# Designing a minibinder for a Rhodococcus nuclear transport factor 2 family protein

A histidine near the end of a helix marks this site on a nuclear transport factor 2 family protein from an unclassified Rhodococcus. Close by lie a phenylalanine, several arginines and a glycine-rich loop. The binder is a 63-residue, three-helix minibinder. All structures and changes in binding described here are predictions, not measurements.

Target sequence: MNNPRAHAASRATARETVERYYELIDNGEVEAIDTFVVEHFSADSFVHRPESLRGGGRLDGLERVRRFSTSAAKHSGGPGAMRIGTVLVDPCADGWNILVELHFRIGDNWSRAMEWWTFHDGKATGIQAFYWDTAAMLAPASANVETV

Starting binder: SSETRTALFSVLLDILYAEARTGEKKEVDKFFDKLDKIKDPKEALKLAREMEKKLEAVEEAQQ

Structure prediction before any mutation:
Amino acid sequence: MNNPRAHAASRATARETVERYYELIDNGEVEAIDTFVVEHFSADSFVHRPESLRGGGRLDGLERVRRFSTSAAKHSGGPGAMRIGTVLVDPCADGWNILVELHFRIGDNWSRAMEWWTFHDGKATGIQAFYWDTAAMLAPASANVETV
Amino acid sequence: SSETRTALFSVLLDILYAEARTGEKKEVDKFFDKLDKIKDPKEALKLAREMEKKLEAVEEAQQ
């Protein structure tokens, strides 16, 4: 990024993309999030959740990311079940790393994760999820609640 | 109900990752087309569990 104003705007846009993604899921905006993913994610983007979890592993490509995102929005816990905490934005060679502190509800209990977003050329290229307590997520009562 | 919706999402994630592992894109696409037309969450969950079992069998056959 050669222009400081363009660089600052690119940073703000990347952060806004991340915040809007979670907002659309939390609000159950199925059609809106599908359109949003097409517009803001790269063709080779991915979602990666720990392989040890039910529904874990790596989903490569825009079509799988769309299907993941619309499924998450359609079957989320409803508004307020997912909240963003700290957001850290750090530059890399051709874009941004954004780490998101995510709080989400499983039944009556709150859990947390860090989700690592990567951006390249103004598009999201990946999301990797790191859960605070994967053992709790493997327990039978919590195994049926999923978030991005 | 909340329990049914949560169970459905979990099974749908299992299906997405199983599609990625097995390469059964065509069958999974048909499944999601059907699912989009189902309004009853219990019927949707039943269909999803059936698809999950089919993919498990495919995965076993592939080793």

Each candidate carries one substitution and is compared with the parent, the best design up to that point.

1. Phe9Lys, in the binder's first helix, is far less likely to bind, by the model. The parent's ring rests against the target's Ser71, Ala72 and His75, whereas the lysine variant cannot be placed reliably. A flexible, charged chain is probably a poor cover for this patch.

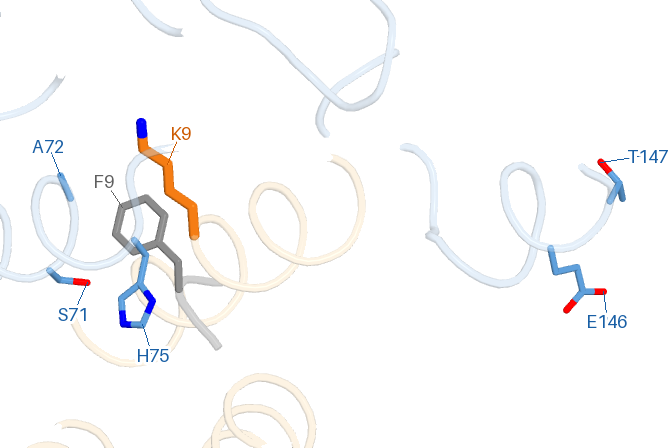
Phe9Lys near the target's Ser71, Ala72 and His75, with the old side chain gray, the new one orange and target residues blue. Only one of the repeated predictions is pictured each time, with dashes for its possible hydrogen bonds; some don't hold up in repeat predictions, and the text doesn't count them.

2. With Phe9Asn, the modelled interface deteriorates sharply. Again no dependable binding arrangement emerges. Since a neutral amide fares like a charged amine, the likely problem in both is losing the broad, nonpolar face beside the target's His75.

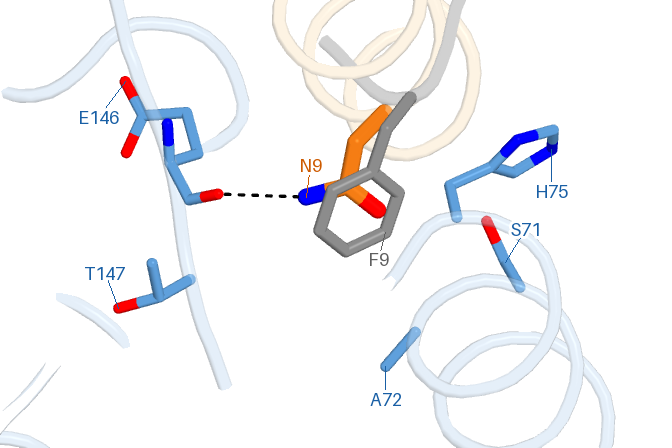
Phe9Asn with the target's Ser71, Ala72 and His75.

3. Phe32Pro, in the second helix, is expected to be a much weaker binder. The phenylalanine lies against the target's Arg67, and with proline the docking becomes uncertain. Proline removes the ring and may also distort the helix, effects this candidate cannot separate.

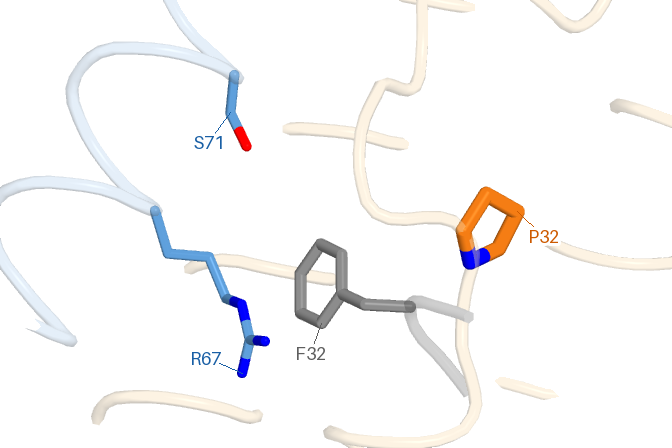
Phe32Pro, overlaid on the parent's pose, with the target's Arg67 and Ser71.

4. Thr4Val, near the start of the first helix, is superior by the score. Threonine has no steady target contact, while valine just grazes the target's Val145. Replacing a hydroxyl with a methyl may suit that nonpolar neighbour, though so light a touch is a thin explanation. This candidate becomes the parent.

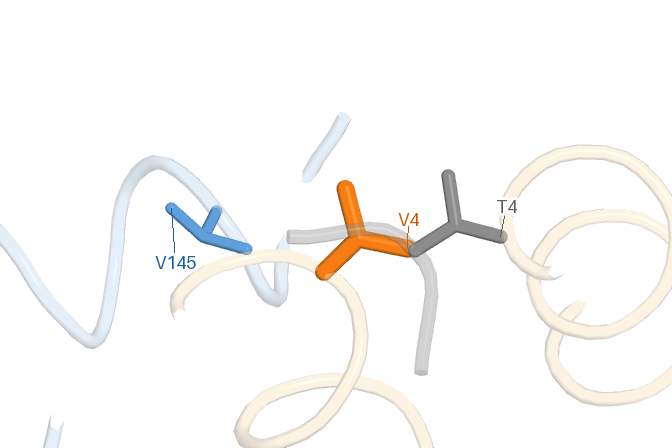
Thr4Val with the target's Val145.

5. Arg5Tyr, in the first helix, is far inferior by the score. Arginine lies along the target's His75 and Ser76 and hydrogen-bonds to the Ser76 backbone. With tyrosine, the model finds no trustworthy complex. A rigid ring presumably cannot reproduce arginine's reach and hydrogen bonding.

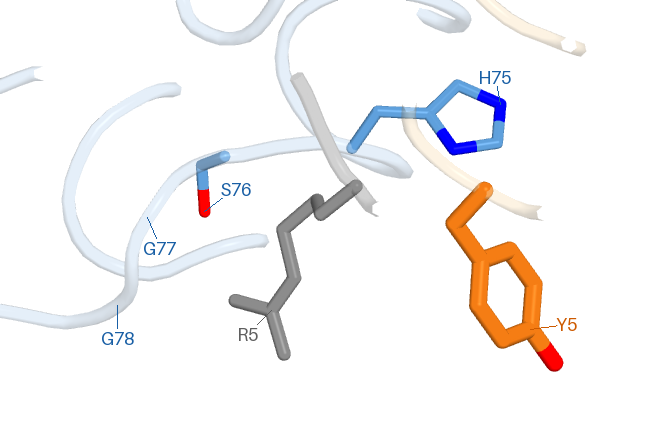
Arg5Tyr with the target's His75, Ser76, Gly77 and Gly78.

6. Arg49Phe, in the binder's third helix, is less likely to bind, by the model. The arginine brushes the target's Val145 and Glu146, while the phenylalanine brushes its Arg54. Binder Phe9 and Ser10 gain contacts, but Leu12, Leu16 and Tyr17 lose theirs with the target's His75, Phe68 and Gly55, respectively. The cost may come from this resettling of the first helix.

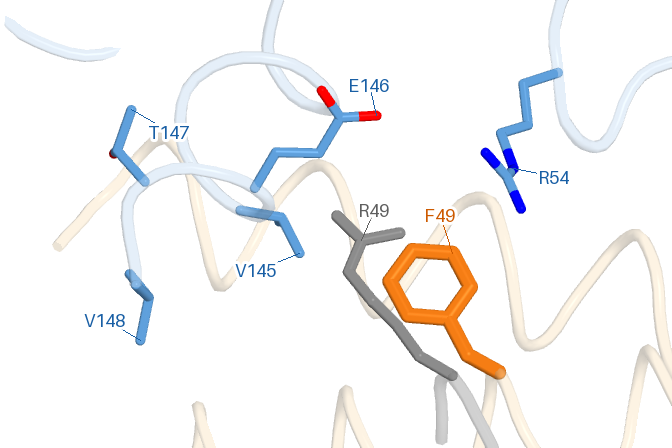
Binder Arg49Phe with the target's Arg54, Val145 and Glu146.

7. Glu52Gln, also in the third helix, is expected to be a stronger binder. A salt bridge to the target's Arg54 gives way to a faint touch, so the contacts do not explain the gain. Binder Asp14 also pairs with that arginine, which may make this charge dispensable. Gln52 joins Val4 in the parent.

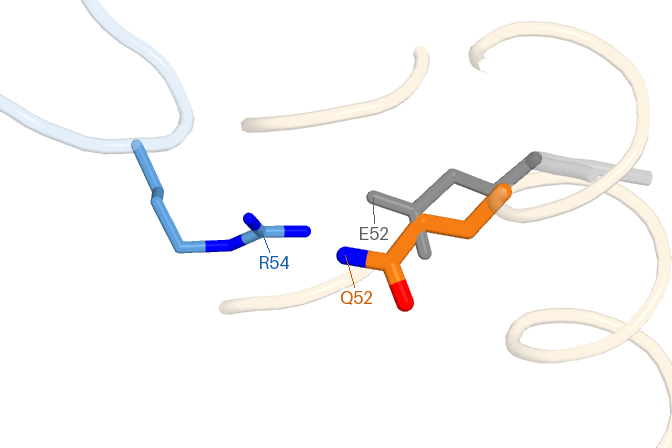
Glu52Gln with the target's Arg54.

8. The modelled interface deteriorates greatly with Leu13Gln. This first-helix leucine sits against the target's Phe68, and the glutamine variant has no well-defined placement. Burying an amide against a phenyl ring probably costs hydrogen bonds to water with little in return.

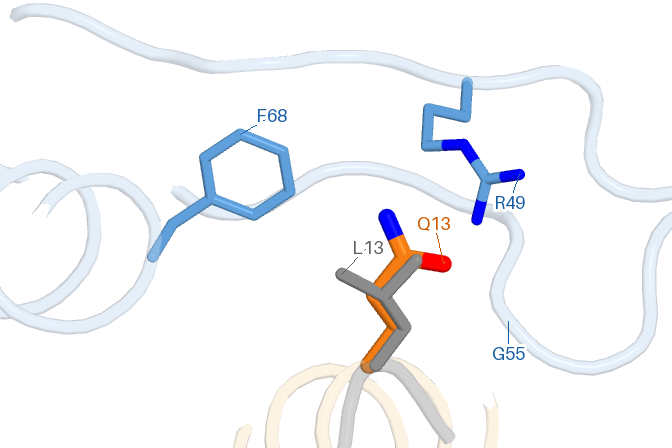
Leu13Gln with the target's Arg49, Gly55 and Phe68.

9. Phe32Leu is much less likely to bind, by the model. Leucine only skims the target's Arg67, where the ring makes close contact. Binder Lys25 comes near that same positive charge, and binder Leu16 loses the target's Leu59 and Phe68. Together with the proline result, this suggests that Arg67 favors a flat aromatic partner and that a helix-friendly hydrophobic residue is not enough.

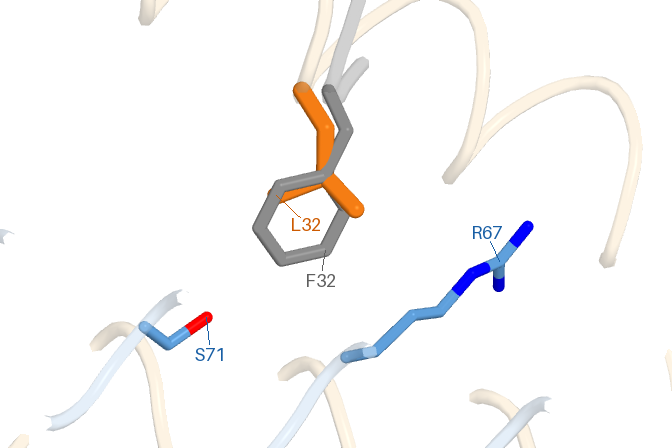
Phe32Leu with the target's Arg67 and Ser71.

10. Asp36Tyr, in the second helix, is expected to be a far weaker binder. Aspartate forms a salt bridge with the target's Lys74, which tyrosine hardly reaches. Binder Tyr17 also gains a hydrogen bond to the target's Gly57 backbone and loses contact with the target's Arg49. The missing charge pair is the likeliest cause.

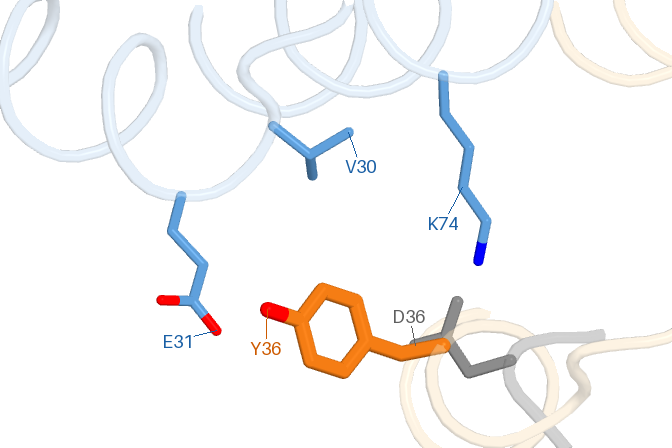
Asp36Tyr with the target's Val30, Glu31 and Lys74.

11. With Tyr17Phe, in the first helix, the modelled interface improves greatly. Both rings nestle among the target's Arg49 and Gly55 through Leu59, but phenylalanine also reaches its Phe68. Without a hydroxyl to accommodate, the ring may sit better in this pocket. The gain comes even though binder Leu16 loses the target's Leu59 and binder Asp29 approaches the like-charged target Glu63. Phe17 is carried forward.

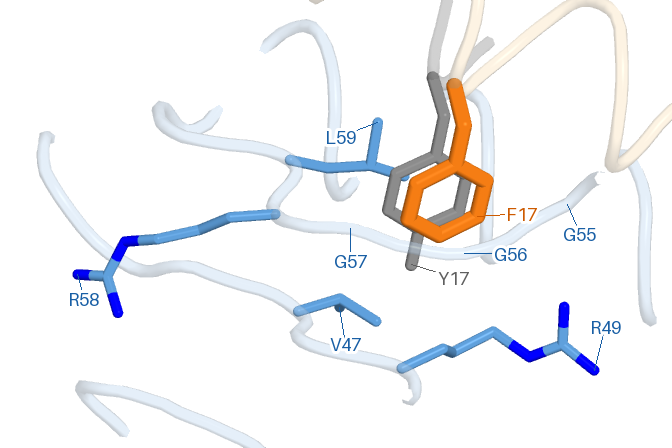
Tyr17Phe with the target's Val47, Arg49 and Gly55 through Leu59.

12. Leu12Asn, in the first helix, is inferior by the score. Nonpolar contact with the target's His75 is exchanged for a hydrogen bond to it. Binder Arg5 also loses its bond to the target's Lys74 backbone, and binder Phe9 loses the target's Ser76. Covering the histidine seems to be worth more than bonding to it from here.

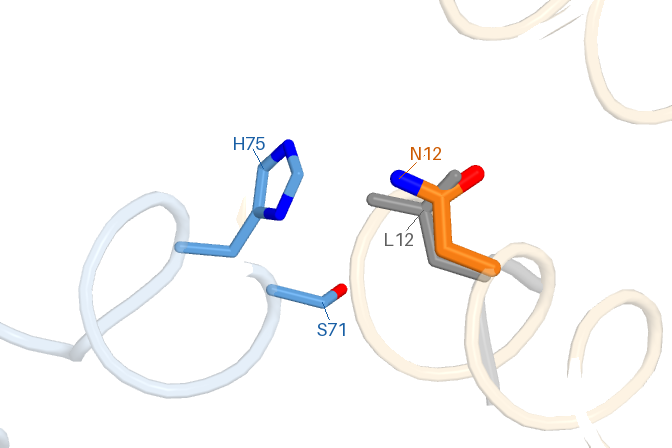
Leu12Asn with the target's Ser71 and His75.

13. By the model, Leu16Lys is far less likely to bind. This first-helix leucine fits against the target's Arg67 and Phe68, and the lysine variant yields no reliable complex. A positive charge between an arginine and a phenyl ring probably suffers both repulsion and burial.

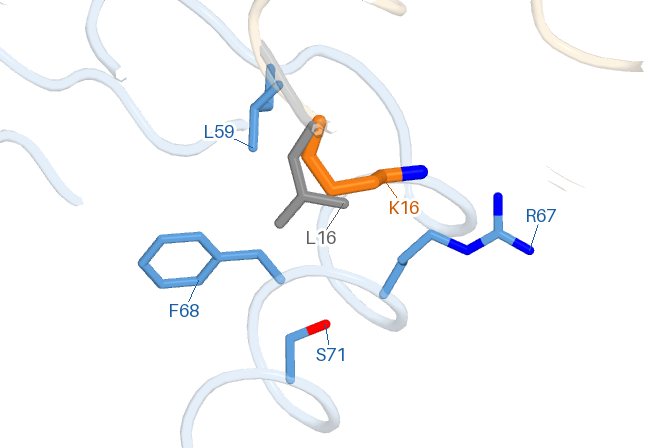
Leu16Lys, overlaid on the parent's pose, with the target's Leu59, Arg67, Phe68 and Ser71.

14. Asp14Leu, in the first helix, is expected to be a weaker binder. Leucine still leans on the target's Arg54, but gives up both the salt bridge to it and the hydrogen bond to the target's Gly55 backbone. Binder Phe17 also loses the target's Phe68. The aspartate may help hold the loop that cradles Phe17.

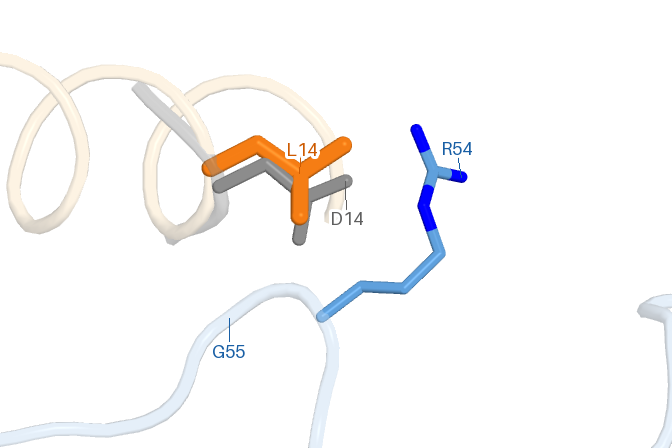
Asp14Leu with the target's Arg54 and Gly55.

15. Leu45Val, in the third helix, is about level with the parent by the score. Neither side chain touches the target consistently, so a smaller nonpolar residue appears to be tolerated. The parent keeps Leu45.

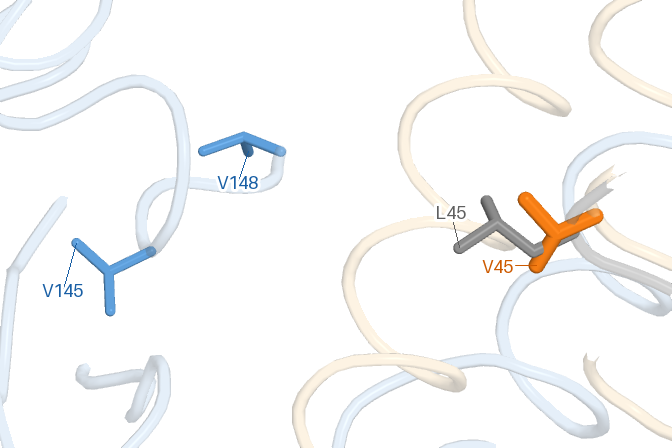
Leu45Val with the target's Val145 and Val148.

16. The modelled interface deteriorates with Leu45Arg. Arginine makes no steady target contact either, yet the binder shifts. Its Phe9 leaves the target's Ala72 and His75, its Arg5 trades the target's Lys74 backbone for that of His75, and its Thr6 meets the target's Arg105 and Gly107. Because valine is tolerated, the added length or charge may act indirectly, though the contacts do not show how.

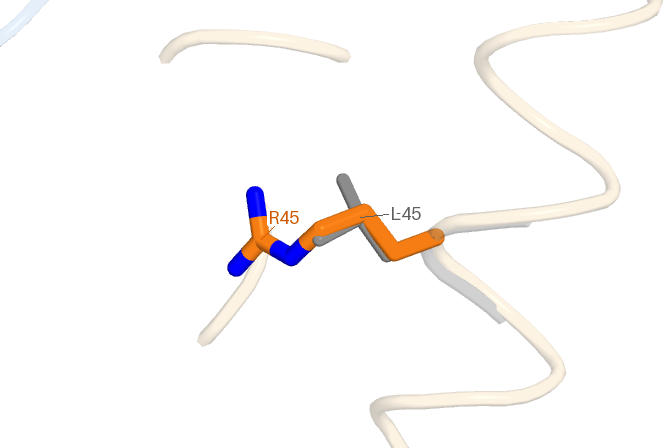
Leu45Arg, with the parent overlaid on the new pose and no target residue near enough to draw.

17. Arg5Leu is inferior by the score. Arginine hydrogen-bonds to the backbone of the target's Lys74 and Ser76, whereas leucine merely grazes its His75. Binder Phe9 also loses the target's Ser76, and binder Asp14 loses its bond to the target's Gly55. As with tyrosine, the lack of a long hydrogen-bond donor is the probable cause.

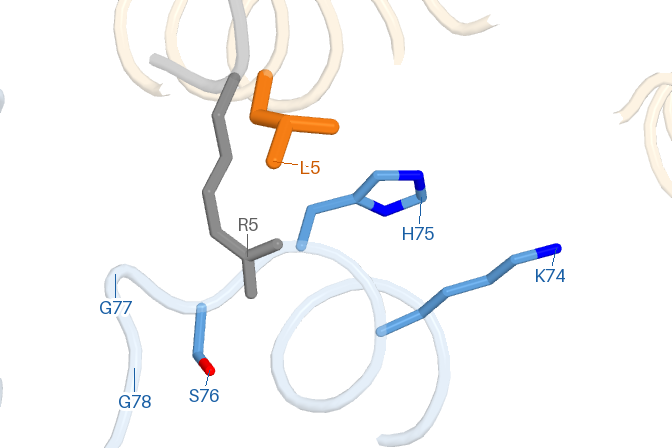
Arg5Leu with the target's Lys74 through Gly78.

The best design is candidate 11, which combines Thr4Val, Glu52Gln and Tyr17Phe. Its interface is predicted with confidence, and it is expected to be a much stronger binder than the starting design.

Final binder: SSEVRTALFSVLLDILFAEARTGEKKEVDKFFDKLDKIKDPKEALKLAREMQKKLEAVEEAQQ

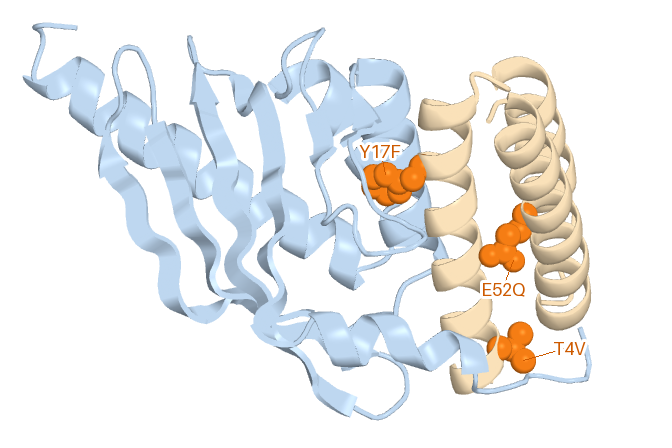
The final complex, with the target pale blue, the binder pale orange and the substituted side chains as orange spheres.

For this target, the predictions favor a nonpolar stripe along the binder's first helix. Phe9 and Leu12 cover the target's His75, Leu13 and Leu16 meet its Phe68, and Phe17, preferred over tyrosine, fills the pocket beside its glycine-rich loop. On the second helix, binder position 32 does best with an aromatic ring against the target's Arg67.

Around this core, the predictions favor specific polar partners on the binder: Arg5 for the target's Lys74 and Ser76 backbone, Asp14 for its Arg54 and Gly55, and Asp36 for its Lys74. Not every salt bridge is needed, as binder position 52 prefers glutamine to glutamate. At the margins, they favor valine at binder position 4, a nonpolar residue at 45 and arginine over phenylalanine at 49. The changes to avoid are polar or charged residues at binder positions 9, 12, 13 and 16, loss of the ring at 32, and hydrophobic replacements at 5, 14 and 36.